Antibody Fv design against a bacterial HicB-like antitoxin

The target was a bacterial protein containing a HicB-like antitoxin domain, and the sequence used may be just one domain of it.

Target sequence: MMNSRHLQYNVIFRPEPEGGFTALVPSLAGCISFGKDLSKAKEMIIDAIQGYLASLQKHGEPIPSDDENFVSSISIPKSLKAHYA

Starting heavy-chain and light-chain variable domains: VH: DVQLQESGPSLVKPSQTLSLTCSVTGDSISLNFWSWIRKFPGNRLEYMGYVFFNGKKYYNPSLKSRISITRDTSKNQYYLDLNSVTTEDTATYYCANDFRFYWGQGTLVTVSA VL: DIVLTQSPATLSVTPGNSVSLSCRASQSVNQQLHWYQQKSHESPRLLIKYADTLASGIPSRFSGSGSGTDFTLSINSVETEDFGMYFCQQSYYRLRTFGGGTKLEIK

The two are predicted to dock like this:
Amino acid sequence: MMNSRHLQYNVIFRPEPEGGFTALVPSLAGCISFGKDLSKAKEMIIDAIQGYLASLQKHGEPIPSDDENFVSSISIPKSLKAHYA
Amino acid sequence: DVQLQESGPSLVKPSQTLSLTCSVTGDSISLNFWSWIRKFPGNRLEYMGYVFFNGKKYYNPSLKSRISITRDTSKNQYYLDLNSVTTEDTATYYCANDFRFYWGQGTLVTVSA
Amino acid sequence: DIVLTQSPATLSVTPGNSVSLSCRASQSVNQQLHWYQQKSHESPRLLIKYADTLASGIPSRFSGSGSGTDFTLSINSVETEDFGMYFCQQSYYRLRTFGGGTKLEIK
Repeated sequence: MMNSRHLQYNVIFRPEPEGGFTALVPSLAGCISFGKDLSKAKEMIIDAIQGYLASLQKHGEPIPSDDENFVSSISIPKSLKAHYA
Repeated sequence: DVQLQESGPSLVKPSQTLSLTCSVTGDSISLNFWSWIRKFPGNRLEYMGYVFFNGKKYYNPSLKSRISITRDTSKNQYYLDLNSVTTEDTATYYCANDFRFYWGQGTLVTVSA
Repeated sequence: DIVLTQSPATLSVTPGNSVSLSCRASQSVNQQLHWYQQKSHESPRLLIKYADTLASGIPSRFSGSGSGTDFTLSINSVETEDFGMYFCQQSYYRLRTFGGGTKLEIK
């Protein structure tokens, strides 16, 4: 059951070639963090979100949230080709 | 392999608008976020701003009245416009991607009468 | 604005010796502190990301440490190609800021 006093943020985790995960928050432009494993990356992005929101509040800027969003995956056949001119 | 390449004039007169282009190959500017950074004579680096993949932007408050960062996803390019330049805007300008830590080679822009 | 203070401003070293470069933040940046090397007429080159993670392709003689406000870049057994400028950069706050740099030069 979701607590209405919590803000929701979708996070993208990307594994790095050198190990670990970079995390970013699409709704918070520039909110990025990193952890050496997934658990650490989650911890670090939570901290970064909190710092980001504190900065928005200090400067009187609107606080975005992902409360009304959901994320899904859609499969696309590999036969698609992209040509850039 | 991702490459970023700055282009634009090397000389701009005071009070004019400095306009630069960053051409990106090897990655889509519809993803990640893309920034402009400049290095003044004397080795001081200044972060100017960025455009995020969803179109949101952030500008350094010291430049906010003069700066615009835009993009053209069909050309895979993003742009810097800096209005009302003075000789204090003379710097090497870099486009960069802070998410993957890519940098262009830099372009020196001199502001002189 | 978050000020990053690098010290020393200039560091003279004989090749083969080890050195440490300091970066101090005016407020906590947790571990969102990155180290760059920049040689004359070149773009900045990432050495260390997120305080202590060696960037791809960087020799293991480079290492980083620290958290919060106090950060160190260490170079074990300096080589002649290591001379140049070194900058720290924070990405914890929306306005990213850079340190003033440390020049590493041959003694």

The site spanned strands bearing Leu24, Ile32 and Phe34, a loop around Pro26, Ala29 and Gly30, and a helical face including Met44, Asp47, Gly51 and Tyr52. All structures and binding outcomes here were computed from modelled interfaces, not measured. Each round changed the best design so far, called the reference, and numbering runs sequentially along each chain.

Round 1 tried heavy-chain p.Phe52Ile in CDR-H2, where the phenylalanine lay against the target's Pro26 and Ala29. I'd call it a predicted loss for binding. The isoleucine could not be placed reliably, so any explanation is tentative, but a short branched side chain may cover this loop less well than a ring.

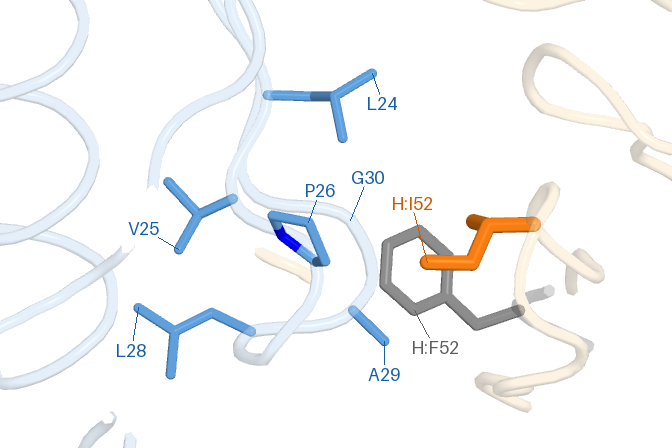
Heavy-chain p.Phe52Ile near target Pro26 and Ala29, with the old side chain gray, the new one orange and target residues blue. These views use one predicted model apiece and draw its polar contacts as dashes; the text counts only contacts that most of the models share.

Round 2 tested heavy-chain p.Phe33Tyr in CDR-H1, at a ring touching the target's Ile32. The predicted outcome was a binder on par with the reference, so phenylalanine stayed. Tyrosine kept Ile32, reached Ala29 and Gly30, and hydrogen-bonded to the backbone of Gly30 and Cys31. The cost of taking its hydroxyl out of water may have cancelled those gains.

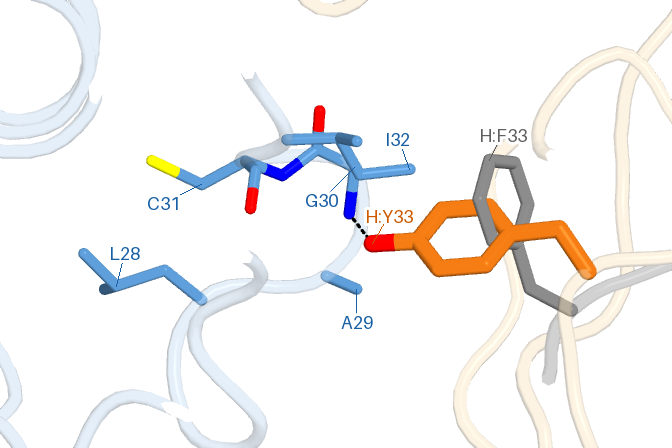
Heavy-chain p.Phe33Tyr beside target Ala29, Gly30, Cys31 and Ile32.

Round 3 made light-chain p.Lys49His, replacing a framework lysine that formed a salt bridge with the target's Glu18. This weakened predicted binding. The histidine's position was uncertain, but being shorter and mostly uncharged, it was probably a poorer partner for the glutamate.

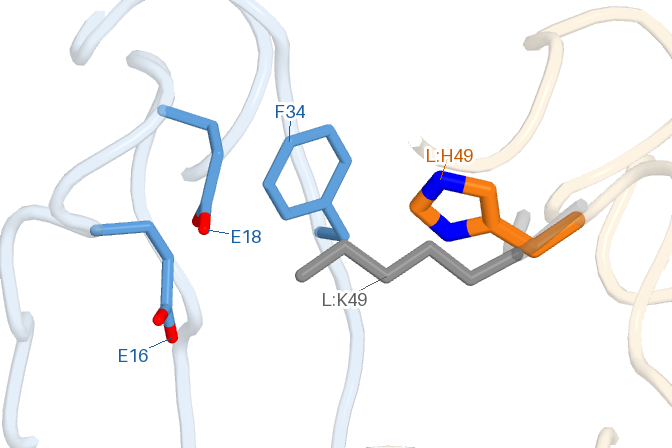
Light-chain p.Lys49His with target Glu16, Glu18 and Phe34.

Round 4 introduced heavy-chain p.Phe52Trp at the ring resting on the target's Pro26 and Ala29. The computed effect on binding was an improvement, and this became the reference. Tryptophan spread across Leu24, Ala29, Gly30 and Ile32 and hydrogen-bonded to the Pro26 backbone, while heavy-chain Asn54 lost its own bond there. The indole likely suited this patch by combining a broad nonpolar face with a hydrogen-bond donor.

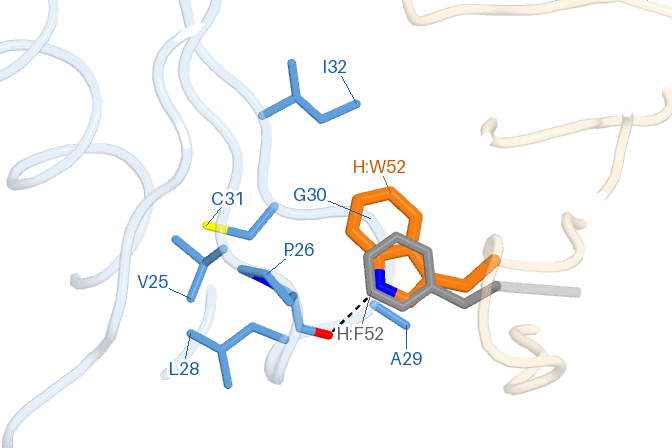
Heavy-chain p.Phe52Trp among target Pro26, Ala29, Gly30 and Ile32.

Round 5 brought light-chain p.Tyr92Arg to CDR-L3. The tyrosine had touched the target's Asp47, Ala48 and Gly51 and hydrogen-bonded to the Asp47 backbone. I'd call this a predicted win, and it was carried forward. Arginine lay along Asp47 and Gly51 and formed a salt bridge with Asp47. Nearby, light-chain Gln32 gained a bond to the target's Met44 backbone and light-chain Tyr93 reached Gly51, so the benefit may have come from how the surrounding residues settled as well as from charge.

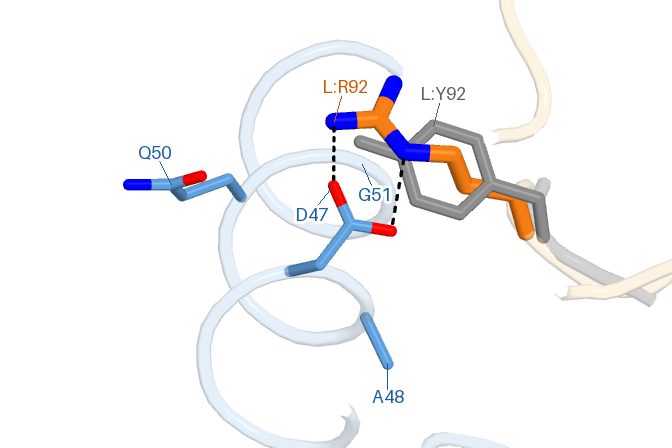
Light-chain p.Tyr92Arg with target Asp47, Ala48 and Gly51.

Round 6 examined light-chain p.Arg94Pro, also in CDR-L3. The arginine had leaned on the target's Tyr52, Ser55 and Leu56, with a hydrogen bond to Ser55 and a salt bridge to Glu61. The models suggested a binder about as tight as the reference, which stood. Proline retained only Tyr52 and Ser55, and hydrogen bonds shifted elsewhere in both chains. The salt bridge was apparently dispensable.

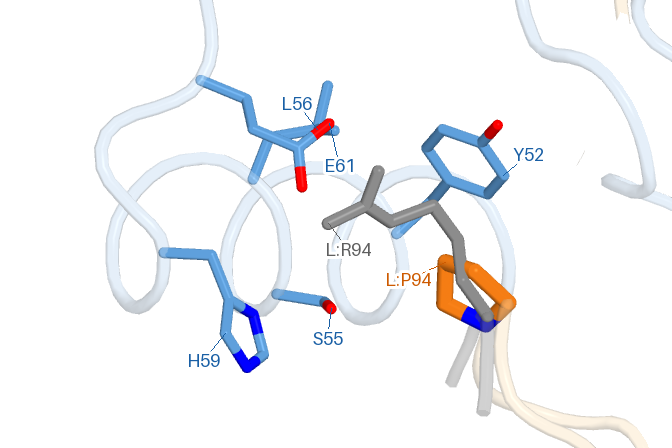
Light-chain p.Arg94Pro near target Tyr52, Ser55, Leu56 and Glu61.

Round 7 tried light-chain p.Arg92Lys, where arginine bridged to the target's Asp47 and lay against it and Gly51. The substitution reduced predicted binding. Lysine kept the salt bridge but not the close packing, and light-chain contacts with the target's Lys40 and Met44 fell away. Positive charge alone was evidently not enough.

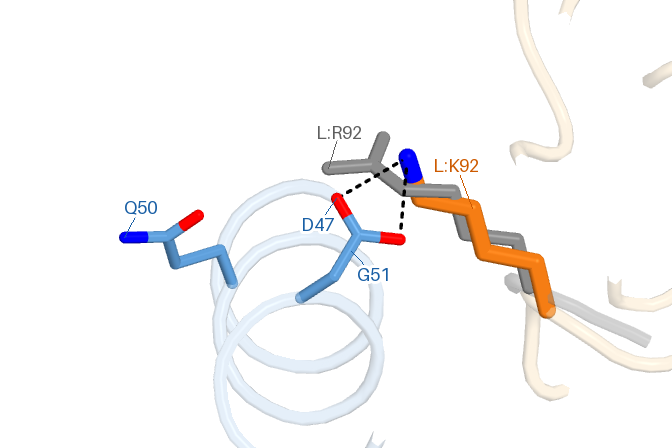
Light-chain p.Arg92Lys with target Asp47, Gln50 and Gly51.

Round 8 made light-chain p.Tyr50Glu in CDR-L2, replacing a ring that touched the target's Ser33, Phe34 and Met44. The computed effect was neutral, and tyrosine was retained. Glutamate found no lasting partner. Heavy-chain Asn32 gained contacts with the target's Arg14 and Ile32, while heavy-chain Phe99 lost Leu24. A shift in pose may have compensated for the missing ring.

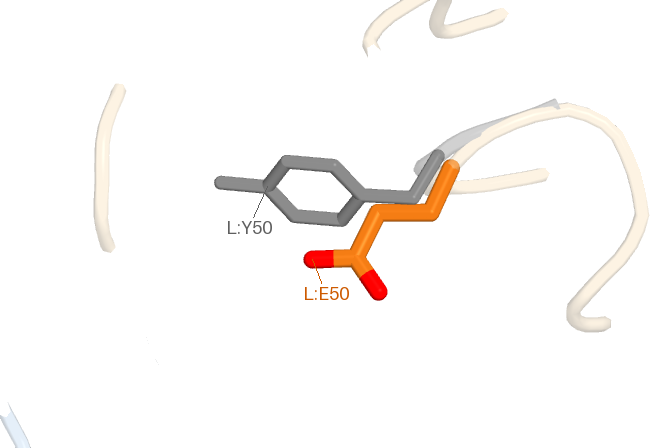
Light-chain p.Tyr50Glu, with the old binder laid onto the new pose and no target residue close enough to be drawn.

Round 9 tested light-chain p.Arg92Ile, again replacing the arginine that met the target's Asp47 and Gly51. I'd call it neutral for predicted binding, and arginine stayed. Isoleucine touched only Gly51; light-chain Asn30 lost its bond to Asp47, and light-chain Tyr93 reached the target's Ser55. The salt bridge therefore seemed optional. Contact with Gly51 separated arginine and isoleucine from lysine, but tyrosine had it too, so the contacts did not fully explain this position.

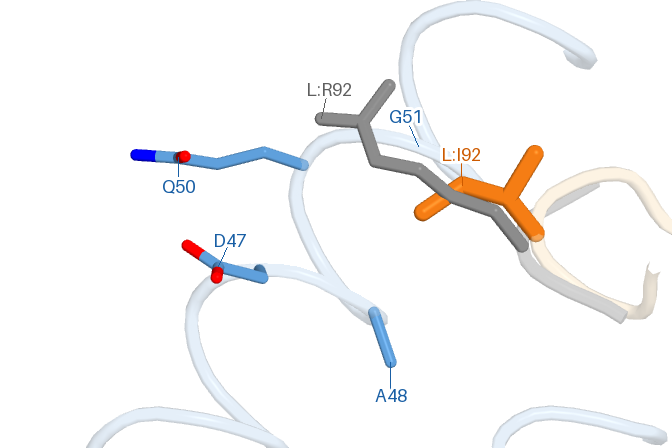
Light-chain p.Arg92Ile beside target Asp47, Ala48 and Gly51.

Round 10 introduced heavy-chain p.Trp52His. The tryptophan had covered the target's Leu24, Pro26, Ala29, Gly30 and Ile32 and bonded to the Pro26 backbone. The prediction was a binder far looser than the reference. Histidine reached only Ala29, and neighbouring heavy-chain Phe53 lost Leu24. Taken with the isoleucine and phenylalanine results, this suggested that the patch rewarded a large, mostly nonpolar aromatic surface.

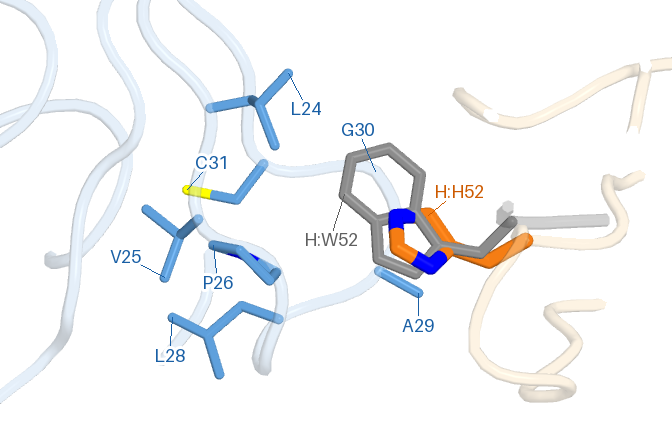
Heavy-chain p.Trp52His near target Leu24, Pro26, Ala29 and Gly30.

Round 11 examined light-chain p.Asn30Arg in CDR-L1, where asparagine touched and hydrogen-bonded to the target's Asp47. This sharply weakened predicted binding. Arginine stayed against Asp47 and formed a salt bridge, while light-chain Gln32 lost its bond to the target's Met44 backbone. The contacts hardly explained so large a drop, though another bulky cation beside light-chain Arg92 may have brought crowding or repulsion.

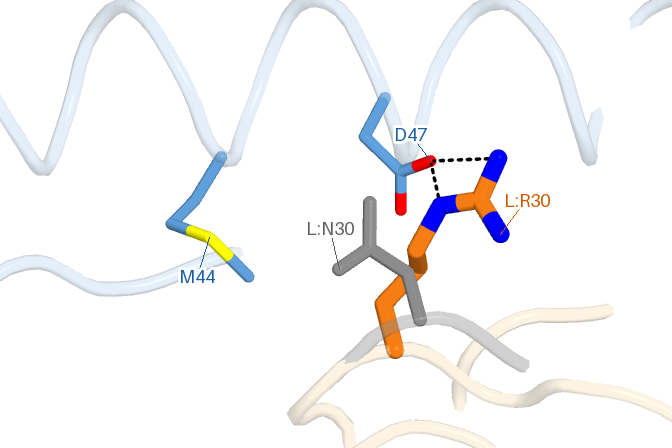
Light-chain p.Asn30Arg with target Met44 and Asp47.

Round 12 made light-chain p.Arg94Ile, replacing the arginine that lay on the target's Tyr52, Ser55 and Leu56, bonded to Ser55 and paired with Glu61. The computed effect was an improvement, giving a new reference. Isoleucine gave up the salt bridge but kept the packing and hydrogen-bonded to Ser55 through its own backbone. A compact hydrophobic side chain probably suited this surface better than a flexible charged one. Proline, which had only tied, missed Leu56 and had no backbone NH to donate.

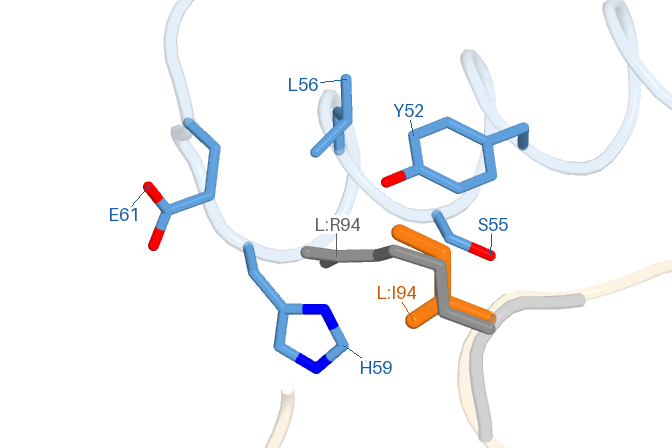
Light-chain p.Arg94Ile near target Tyr52, Ser55, Leu56 and Glu61.

Round 13 tried light-chain p.Arg96Trp in CDR-L3, where arginine hydrogen-bonded to the backbone of the target's Gly30. I'd call it a loser for predicted binding. Tryptophan touched Gly30 without that bond, and light-chain Ile94 lost the target's Leu56, although heavy-chain Tyr58 gained a bond to its His59. The bulky ring may have displaced its own loop while leaving a backbone carbonyl without this partner.

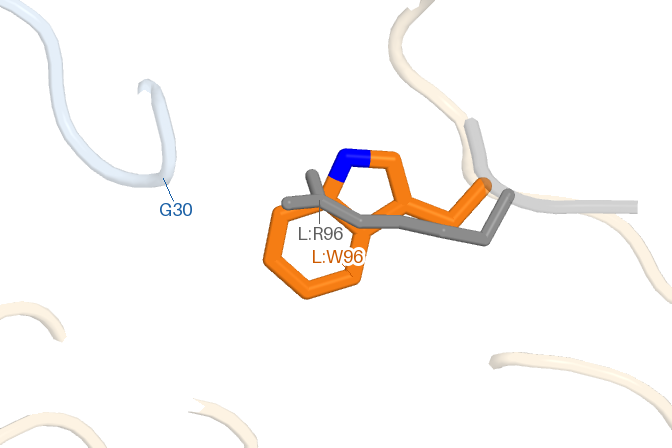
Light-chain p.Arg96Trp beside target Gly30.

Round 14 tested heavy-chain p.Phe53Trp in CDR-H2, at a ring seated on the target's Leu24 and Pro26. The modelled outcome was a binder much looser than the reference. The new tryptophan held Pro26 but lost Leu24, while heavy-chain Trp52 picked up the target's Leu28. Adjacent indoles may have fitted poorly, though these modest contact changes did not account for the size of the loss.

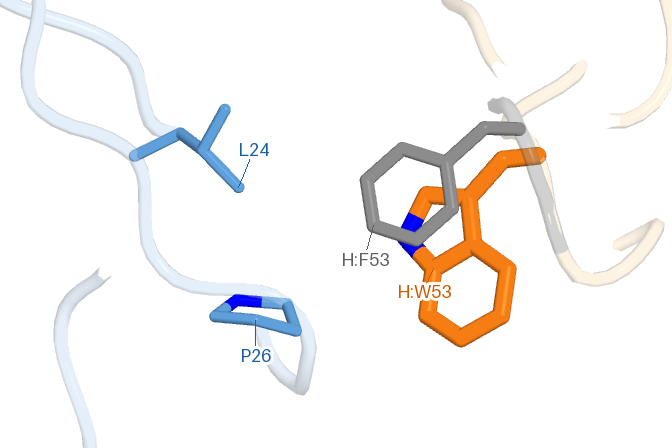
Heavy-chain p.Phe53Trp with target Leu24 and Pro26.

Round 15 introduced heavy-chain p.Phe99Trp in CDR-H3, where phenylalanine rested on the target's Arg14, Thr22, Leu24 and Ile32. This left predicted binding essentially unchanged, and phenylalanine was kept. Tryptophan touched the same residues, while heavy-chain Trp52 lost Ile32. The extra bulk apparently found no useful new surface.

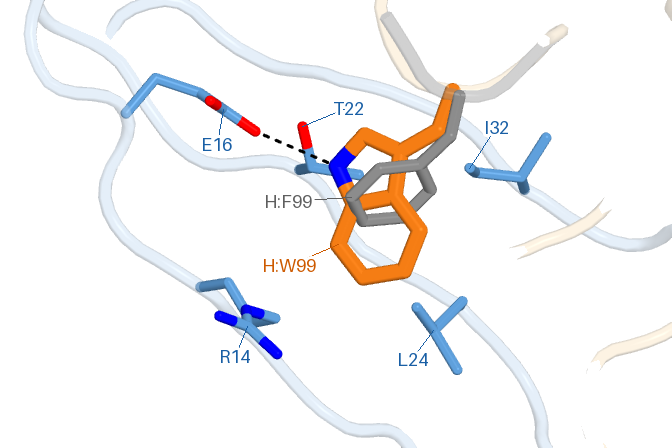
Heavy-chain p.Phe99Trp against target Arg14, Thr22, Leu24 and Ile32.

The best design came from round 12 and combined heavy-chain p.Phe52Trp with light-chain p.Tyr92Arg/p.Arg94Ile. It was predicted to bind far better than the starting design, and its interface was modelled with confidence.

Final sequences: VH: DVQLQESGPSLVKPSQTLSLTCSVTGDSISLNFWSWIRKFPGNRLEYMGYVWFNGKKYYNPSLKSRISITRDTSKNQYYLDLNSVTTEDTATYYCANDFRFYWGQGTLVTVSA VL: DIVLTQSPATLSVTPGNSVSLSCRASQSVNQQLHWYQQKSHESPRLLIKYADTLASGIPSRFSGSGSGTDFTLSINSVETEDFGMYFCQQSRYILRTFGGGTKLEIK

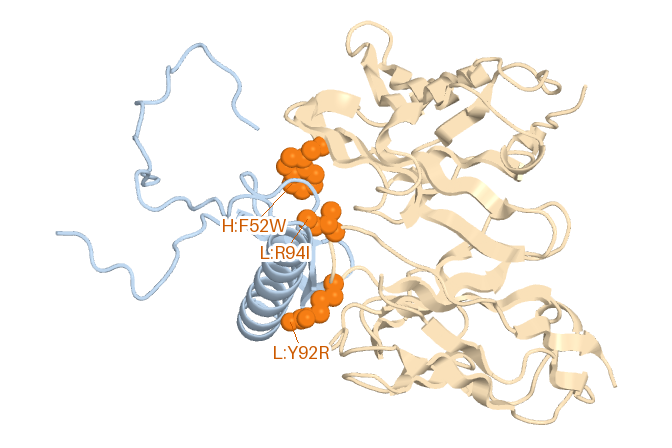
The whole final complex, with the target pale blue, the binder pale orange and the side chains that differ from the start as orange spheres.

On the target's surface from Leu24 to Ile32, the predictions favored an aromatic heavy chain, with size chosen position by position: tryptophan at 52, phenylalanine at 53, phenylalanine or tyrosine at 33, and phenylalanine or tryptophan at 99. Along the helical face they favored light-chain isoleucine at 94 against target Tyr52, Ser55 and Leu56, and arginine or isoleucine at 92 over target Gly51. They also favored keeping light-chain Asn30 for target Asp47, light-chain Lys49 for target Glu18, and light-chain Arg96 for the target's Gly30 backbone, though each faced only one alternative.

The models argued against shrinking heavy-chain position 52, enlarging heavy-chain 53, and placing a bulky ring at light-chain 96. They also argued against adding positive charge simply because target Asp47 was near: lysine at light-chain 92 and arginine at light-chain 30 both formed the salt bridge and both lowered predicted binding.